The target was a carrier domain-containing protein from Mycobacteriaceae.

Target sequence: MTDIREEVLALVAAMAPDTAGEPELSSALVGDLGYTSLRLLELSIAVERAFELPQLDQEMLAGVATVGDLVNLVQAQKEPI

Starting antibody Fv, numbered sequentially along each chain: VH: EVQLVESGGGLVQPGGSLRLSCAASGFTLSNDEMNWVRQAPGKGLEWVSWIRPNDSNKYYADSVKGRFTISRDNAKNSLSLQMNSLRDEDTAVYYCARVEFYLLSEDSNVWGQGTTVTVSS VL: DIQMTQSPSSVSASVGDRVTITCRASQGIGFLLAWYQQKPGKAPKFLIYAASRLVSGVPSRFSGSGSGTDFTLTISSLQPEDFATYYCLQLSDDSATFGGGTKVEIK

Predicted structure:
Amino acid sequence: MTDIREEVLALVAAMAPDTAGEPELSSALVGDLGYTSLRLLELSIAVERAFELPQLDQEMLAGVATVGDLVNLVQAQKEPI
Amino acid sequence: EVQLVESGGGLVQPGGSLRLSCAASGFTLSNDEMNWVRQAPGKGLEWVSWIRPNDSNKYYADSVKGRFTISRDNAKNSLSLQMNSLRDEDTAVYYCARVEFYLLSEDSNVWGQGTTVTVSS
Amino acid sequence: DIQMTQSPSSVSASVGDRVTITCRASQGIGFLLAWYQQKPGKAPKFLIYAASRLVSGVPSRFSGSGSGTDFTLTISSLQPEDFATYYCLQLSDDSATFGGGTKVEIK
């Protein structure tokens, strides 16, 4: 729970296509890791569930291209007021 | 504007072959998941084939596996469906579709108008 | 392939009625189910993804529910523009299967 980066990297690795290499923060979900739109949908829902987030809206998701972008999104959603 | 236009439908005898084409405009086809969906007269929809952004990942319904081949031509920004060993049950309107499941908008779920294939003995 | 059994095959209803359509998968499919609307002579329109999530621009009278094998599309107050055929669609990495369709007719 204390290291969002490690948890997001683990989810991305677990859900990536079998042909994907080891994910890094700089890895592009589509271009480097081979995520399809269906896999991206599954990943987004897995992230929502793992981090107890409300449904991520389309504007937030549109800004996510790399694993690092996804980490930043999760971190932003978990910051207290 | 994103558009898909199918062509290549027609009348063919059982056992024959036909090649459908789908011209894409308003986006680069090589970066998208592309699909063929068919609808027999008076029947429901059937997902036929799809191709992932990298050309090595191609998928087929069991009803067409081994007879149909999906491909794309990146230079022409087009999708193709080669249909061999056609049967009466392949008679349908064939739709080319770009269907996005992740970032949904009006422009990310685009279907062509369809092209009709009739397999008649 | 996974089989999708959709019911009823047709329903006749009045404007303002609540309409419920169901799909059953032959095996568990989690939440990877979509709903489509198709009007005569037109391509299908995407309504619901991930069993319960509305596509942007779809009226809130449409809702979806279910997981595993049993799924429901509900139209809470039928409007004249809602008469159409509705399809469920099962999705996975290597398969996609439509249900048989439900024709909704305005009485």

Nothing was tested in the lab; all structures and effects on binding were predicted by a model.

The first step was VH p.Leu103Ile, and the predicted interaction kept about the strength of the starting design. Both side chains at this CDR-H3 position rested against target Leu61 and Ala62, suggesting that the small hydrophobic patch accepted either isomer. VL Tyr49 also picked up a hydrogen bond to target Gln58, with no evident benefit. The starting design remained the current lead.

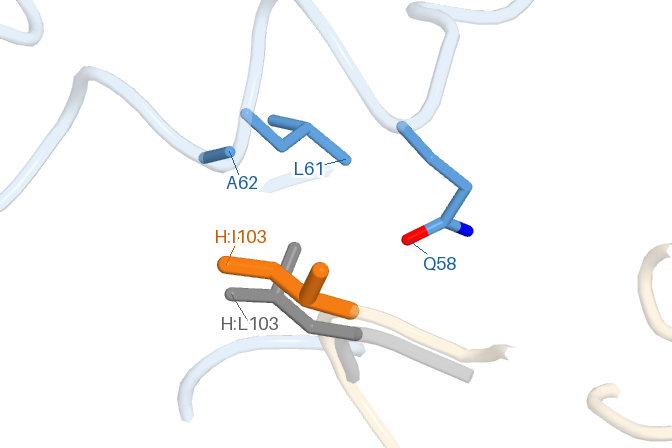
VH p.Leu103Ile, with the old side chain in gray, the new one in orange, and target Gln58, Leu61 and Ala62 in blue. Here and below, any dashes link polar atoms that lie close in one sampled model; the text follows the consensus of the predictions, so the two can differ.

Following VH p.Glu100Arg and VL p.Arg53Ser, the binder was predicted to bind far more weakly than the current lead. VH Glu100 in CDR-H3 had only grazed target Ser37, but VL Arg53 in CDR-L2 had lain against target Ile45 and Gln55 and formed a salt bridge with Glu48. Losing that charge pair was a plausible cost, though the variant could not be placed reliably on the target and either mutation could have been responsible.

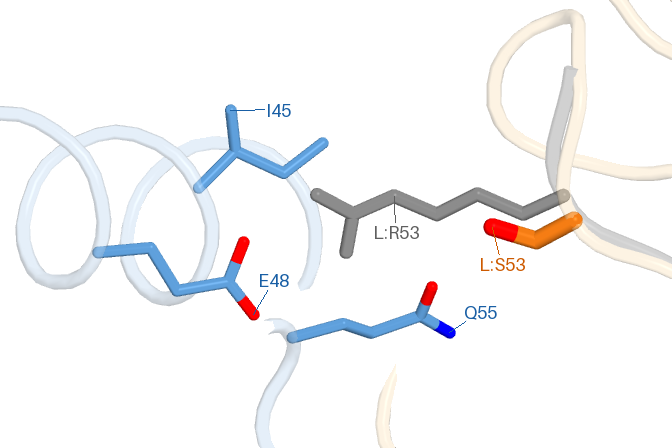
VL p.Arg53Ser, laid onto the earlier design's pose, with target Ile45, Glu48 and Gln55.

When VH p.Tyr102Phe and VH p.Leu104Val were applied to CDR-H3, predicted binding went up, and this variant became the current lead. VH Phe102 met target Ser37, Leu40 and Leu61 just as the tyrosine had, so the hydroxyl seemed dispensable on this largely nonpolar surface. VH Val104 kept the leucine's backbone hydrogen bond to target Gln58. The unchanged contacts did not explain the gain or reveal which mutation supplied it.

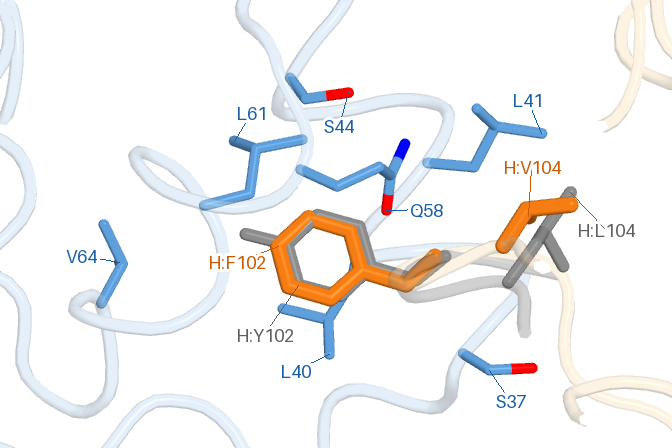
VH p.Tyr102Phe and VH p.Leu104Val among target Ser37, Leu40, Leu41, Ser44, Gln58, Leu61 and Val64.

The modelled interaction of the VL p.Asp93Glu variant roughly matched that of the current lead, which stayed in place. Either acid at this CDR-L3 position touched target Arg39 and formed a salt bridge with it. The longer glutamate also came close to the like charge of target Glu42, which may have offset any advantage of its reach.

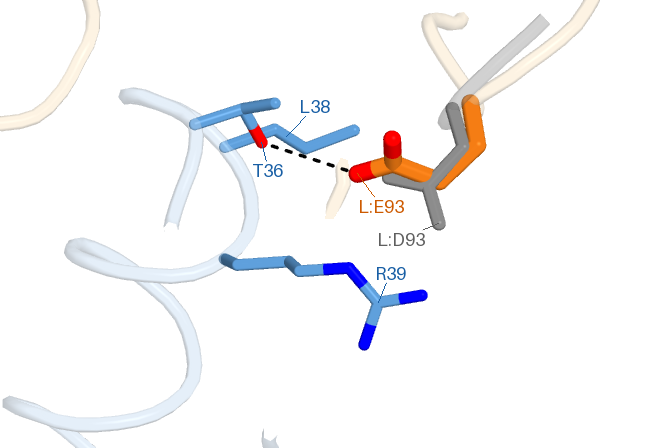
VL p.Asp93Glu beside target Thr36, Leu38 and Arg39.

After VH p.Glu33Val, VH p.Arg52Asn, VL p.Phe31Pro and VL p.Ala50Ser, the binder was expected to bind much more weakly. In CDR-H1, VH Val33 still touched target Thr36 but lost the glutamate's hydrogen bonds to Ser37. In CDR-L1, VL Phe31 had covered target Glu42, Ile45 and Arg49, whereas proline only skimmed the latter two. VH Asn52 and VL Ser50 preserved contact with target Thr36 and Leu41 respectively, while VL Asp93 now sat near the negative charge of target Glu42. The missing hydrogen bonds and aromatic ring were the likeliest costs, although this step could not separate them.

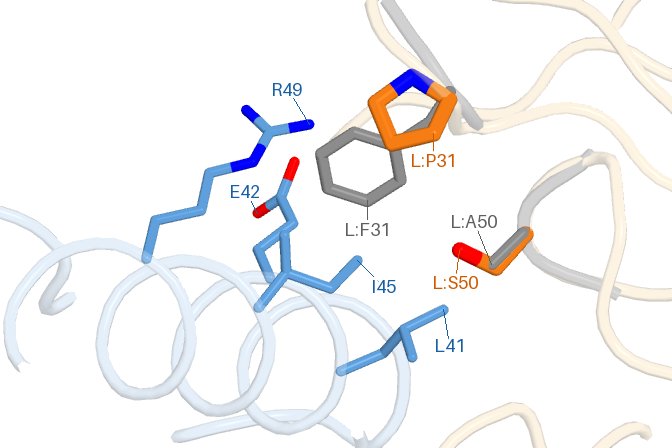
VL p.Phe31Pro and VL p.Ala50Ser with target Leu41, Glu42, Ile45 and Arg49.

With VL p.Tyr49Pro, computed binding went down. This framework tyrosine had leaned on target Leu41 and hydrogen-bonded to Gln58. Proline, with neither an aromatic ring nor a hydroxyl, hardly reached that leucine and lost the bond. VL Arg53 gained contact with target Leu41, and VL Leu54 a backbone hydrogen bond to target Gln55, but these apparently did not compensate.

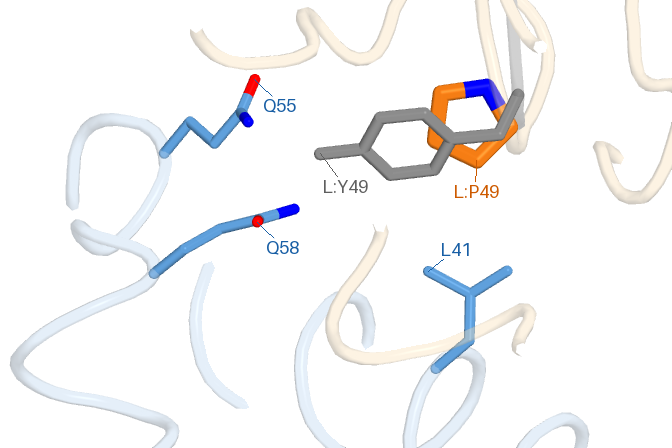
VL p.Tyr49Pro near target Leu41, Gln55 and Gln58.

The variant combining VH p.Phe102Leu and VL p.Phe31His lost predicted strength against the current lead. VH Leu102 held on to target Leu40 and Leu61 but no longer reached Ser37. VL His31 traded broad contact with target Glu42, Ile45 and Arg49 for a hydrogen bond to that arginine. Both mutations reduced packing, so either could have contributed.

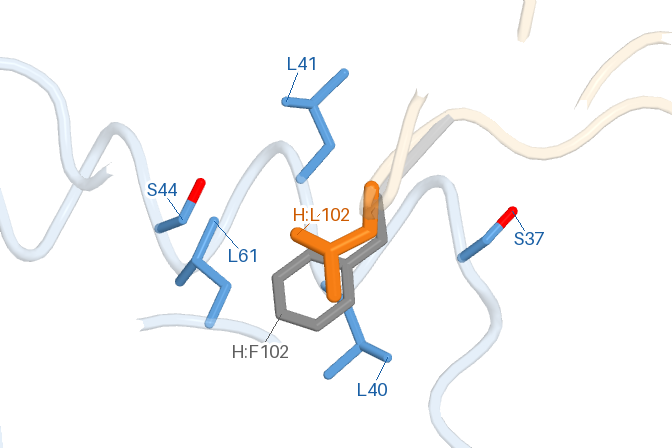
VH p.Phe102Leu with target Ser37, Leu40, Leu41, Ser44 and Leu61.

Following VH p.Phe101Trp, the binder was predicted to bind more strongly. In the current lead, this CDR-H3 phenylalanine had only brushed target Ser37 and Leu41. Tryptophan settled against both, as well as target Leu38, and made a backbone hydrogen bond to Ser37. Its larger ring system probably covered the leucines of this target helix more fully. The mutation was carried forward.

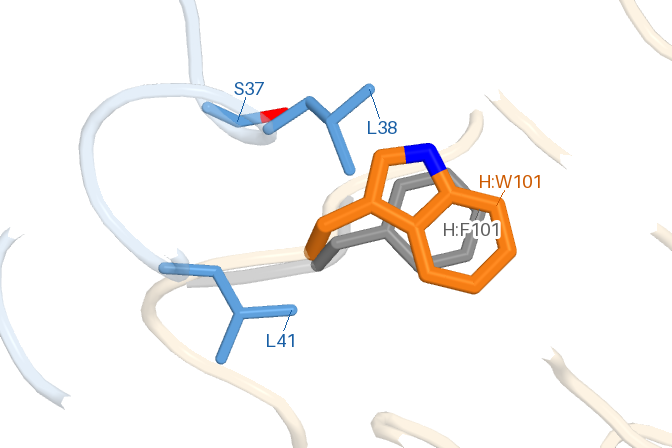
VH p.Phe101Trp beside target Ser37, Leu38 and Leu41.

When VH p.Phe102Leu was applied alone, modelled binding fell. Once again, leucine retained target Leu40 and Leu61 and gave up Ser37. With the mutation now isolated, hydrophobic character by itself looked insufficient here, and the reach and flat face of the ring seemed to matter.

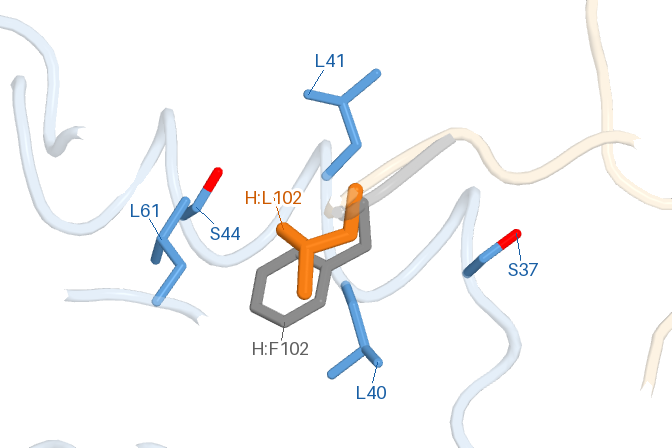
VH p.Phe102Leu among target Ser37, Leu40, Leu41, Ser44 and Leu61.

The next step combined VH p.Arg52Asn, VH p.Trp101Met, VL p.Arg53Lys and VL p.Asp93Gly, and the predicted interaction lost a great deal of strength. In the current lead, VH Arg52 touched target Thr36, VH Trp101 covered target Ser37, Leu38 and Leu41, and VL Arg53 and VL Asp93 paired with target Glu48 and Arg39 respectively. No dependable structure of the new complex emerged. Removing both a large ring and an acidic partner could have been costly, but the blame could not be assigned.

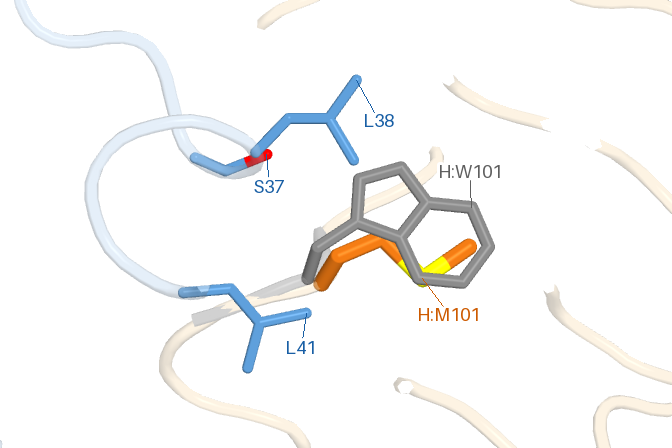
VH p.Trp101Met with target Ser37, Leu38 and Leu41.

After VH p.Arg52Leu, the binder was expected to bind about as strongly as before, and the current lead was retained. Leucine touched target Thr36 as the CDR-H2 arginine had, suggesting that this contact did not need a positive charge. VL Asp93 also came near the like-charged target Glu42, without an apparent net penalty.

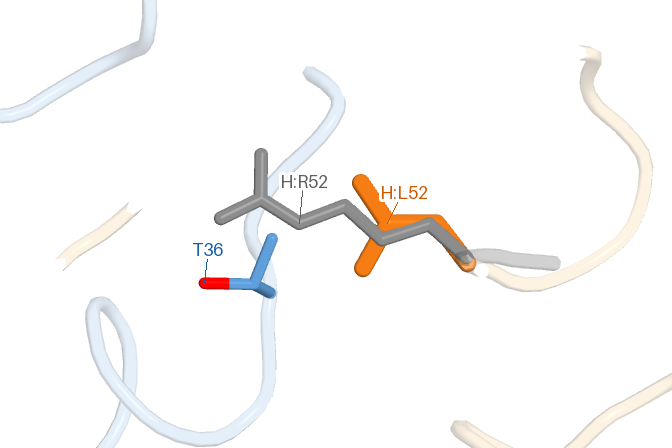
VH p.Arg52Leu next to target Thr36.

With VL p.Ser92Met, predicted binding dropped. The CDR-L3 serine had made only glancing contact with target Leu38, and methionine found no consistent partner at all. So small a contact change did not explain the result, though the bulkier side chain may have suited the loop less well.

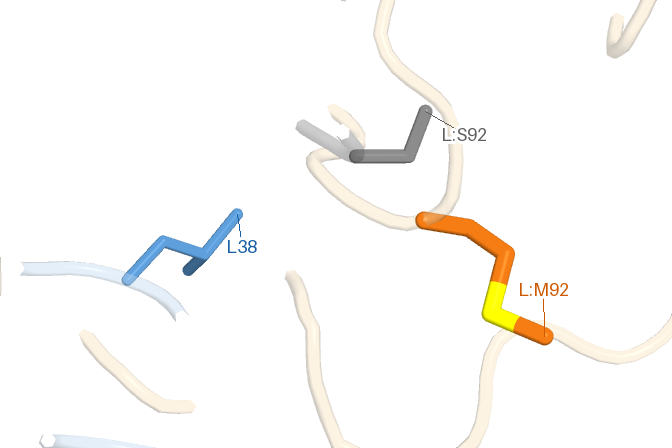
VL p.Ser92Met near target Leu38.

The variant carrying VH p.Arg52Tyr, VH p.Trp101Phe, VH p.Phe102Trp and VL p.Ser92Asn made a weaker computed interaction than the current lead. VH Tyr52 still met target Thr36, and VL Asn92 still just grazed target Leu38. VH Trp102 added target Ser44 and Val64 to that position's contacts, while VH Phe101 kept target Leu41 and the backbone hydrogen bond but lost its packing against target Ser37 and Leu38. That loss fitted the earlier preference for VH Trp101, although the other mutations might also have hurt.

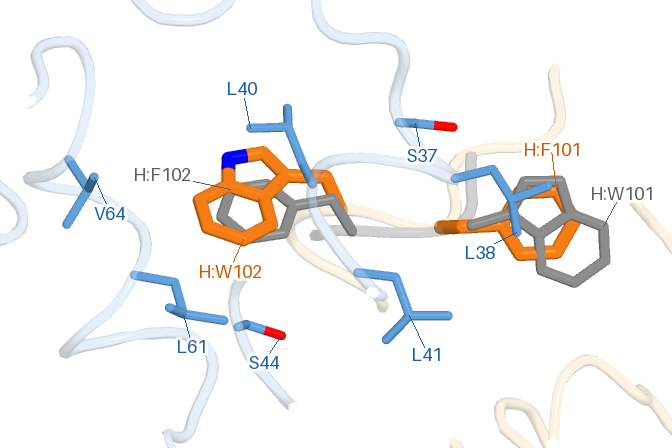
VH p.Phe102Trp and VH p.Trp101Phe among target Ser37, Leu38, Leu40, Leu41, Ser44, Leu61 and Val64.

Following VH p.Val104Leu and VL p.Phe31Met, the binder was predicted to hold the target far more weakly. VH Leu104 preserved the backbone hydrogen bond to target Gln58, but VL Met31 lost target Glu42 and Ile45 and scarcely reached Arg49. New contacts from VH Glu33 to target Thr36 and from VH Leu103 to target Gln58 did not rescue it. A flexible chain seemed a poor substitute for the VL Phe31 ring, though undoing the valine may have contributed.

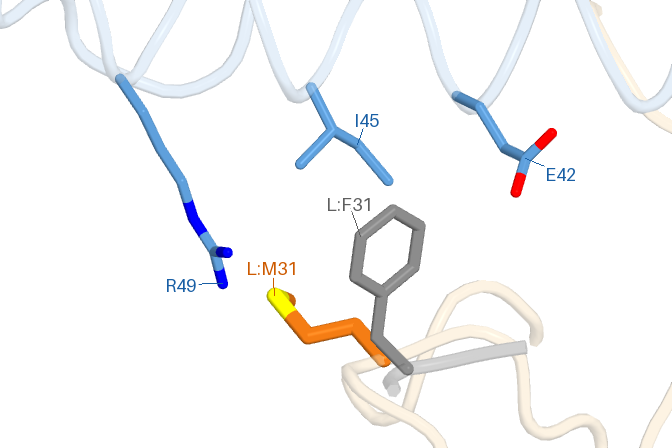
VL p.Phe31Met beside target Glu42, Ile45 and Arg49.

When VH p.Leu103Tyr, VH p.Val104Ile, VL p.Arg53Leu and VL p.Leu91Tyr were applied, modelled binding fell sharply. In the current lead, the two VH positions engaged target Leu61, Ala62 and Gln58, VL Arg53 paired with target Glu48, and VL Leu91 in CDR-L3 sat against target Leu38. The variant's placement was too uncertain to yield new contacts. Leucine could not have kept the salt bridge, and the tyrosines may have crowded their sites, but neither explanation was tested alone.

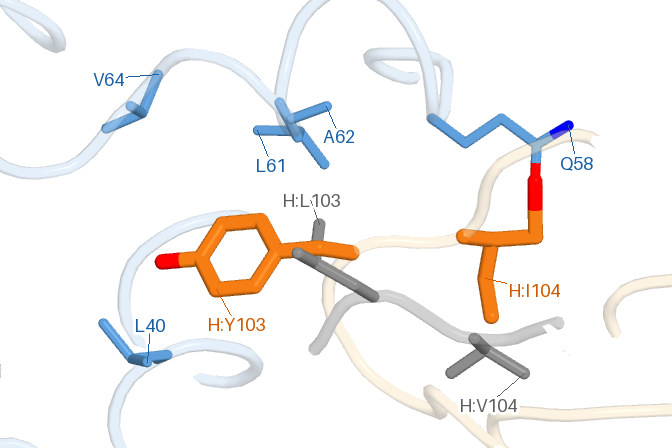
VH p.Leu103Tyr and VH p.Val104Ile with target Leu40, Gln58, Leu61, Ala62 and Val64.

The variant with VH p.Glu100Leu, VH p.Leu103Pro, VL p.Leu91Val and VL p.Asp93Glu gained predicted strength and became the current lead. VH Leu100 pressed against target Ser37, which the glutamate had only brushed. VH Pro103 kept target Ala62 but released Leu61, and VL Val91 stayed on target Leu38. VL Glu93 maintained the salt bridge to target Arg39, lay against that side chain and added a hydrogen bond to target Thr36. Elsewhere, VH Phe102 extended its contacts to target Leu41 and Ser44, while VL Ala50 lost touch with that leucine. CDR-H3 may have become better seated, but no single mutation could take the credit, and VL p.Asp93Glu alone had been neutral in an earlier design.

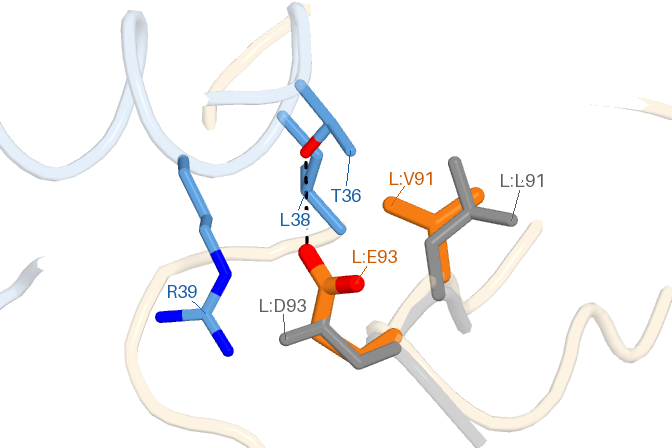
VL p.Asp93Glu and VL p.Leu91Val near target Thr36, Leu38 and Arg39.

After VH p.Pro103Asn and VL p.Ser92Asn, the binder was expected to bind more weakly. VH Asn103 touched target Leu61 as well as Ala62, and VL Asn92 remained at the fringe of target Leu38. However, VH Phe102 lost target Leu41, and both VH Val104 and VL Tyr49 lost their hydrogen bonds to target Gln58. The rigid proline may have been supporting a useful loop shape, although the VL mutation could not be ruled out.

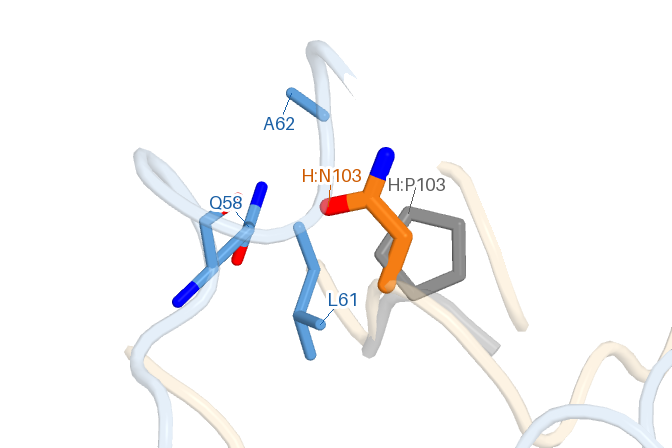
VH p.Pro103Asn beside target Gln58, Leu61 and Ala62.

The best design overall carried VH p.Glu100Leu, p.Phe101Trp, p.Tyr102Phe, p.Leu103Pro and p.Leu104Val, together with VL p.Leu91Val and p.Asp93Glu. It was predicted to bind far better than the start, with a confidently modelled interface.

Final sequence: VH: EVQLVESGGGLVQPGGSLRLSCAASGFTLSNDEMNWVRQAPGKGLEWVSWIRPNDSNKYYADSVKGRFTISRDNAKNSLSLQMNSLRDEDTAVYYCARVLWFPVSEDSNVWGQGTTVTVSS VL: DIQMTQSPSSVSASVGDRVTITCRASQGIGFLLAWYQQKPGKAPKFLIYAASRLVSGVPSRFSGSGSGTDFTLTISSLQPEDFATYYCLQVSEDSATFGGGTKVEIK

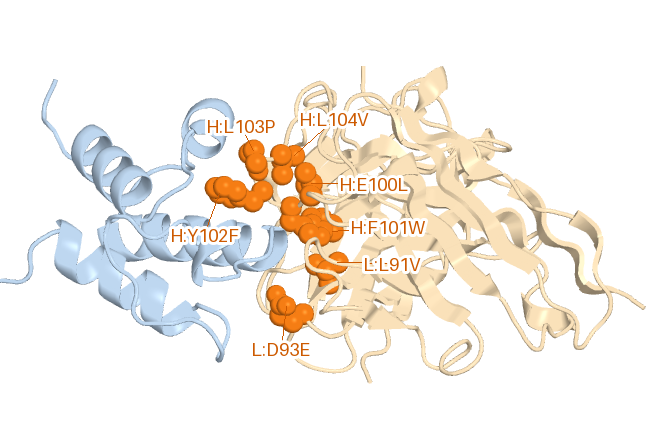
The whole final complex, with the target in pale blue, the binder in pale orange and the side chains that differ from the start as orange spheres.

Against this target, the predictions favored aromatic side chains laid along the helical surface from Ser37 to Arg49. Tryptophan at VH 101 covered target Ser37, Leu38 and Leu41, and phenylalanine at VH 102 spanned from that surface to target Leu61; single mutations supported both choices. VL Tyr49 supplied a ring for target Leu41 and a hydrogen bond to Gln58. VL Phe31 covered the area around target Ile45, and every variant that replaced it fared worse, though always with other mutations present.

Around those rings, the favored design paired an acid at VL 93 with target Arg39 and an arginine at VL 53 with target Glu48, while VH Glu33 hydrogen-bonded to target Ser37 and VH Val104 made a backbone hydrogen bond to target Gln58. Modest nonpolar side chains at VH 100, 103 and 104 and VL 91 worked well as a set, and VH 52 tolerated leucine in place of arginine. The predictions argued against shrinking the key aromatics, putting proline at VL 49 or enlarging VL Ser92 and, more tentatively, against removing either salt bridge.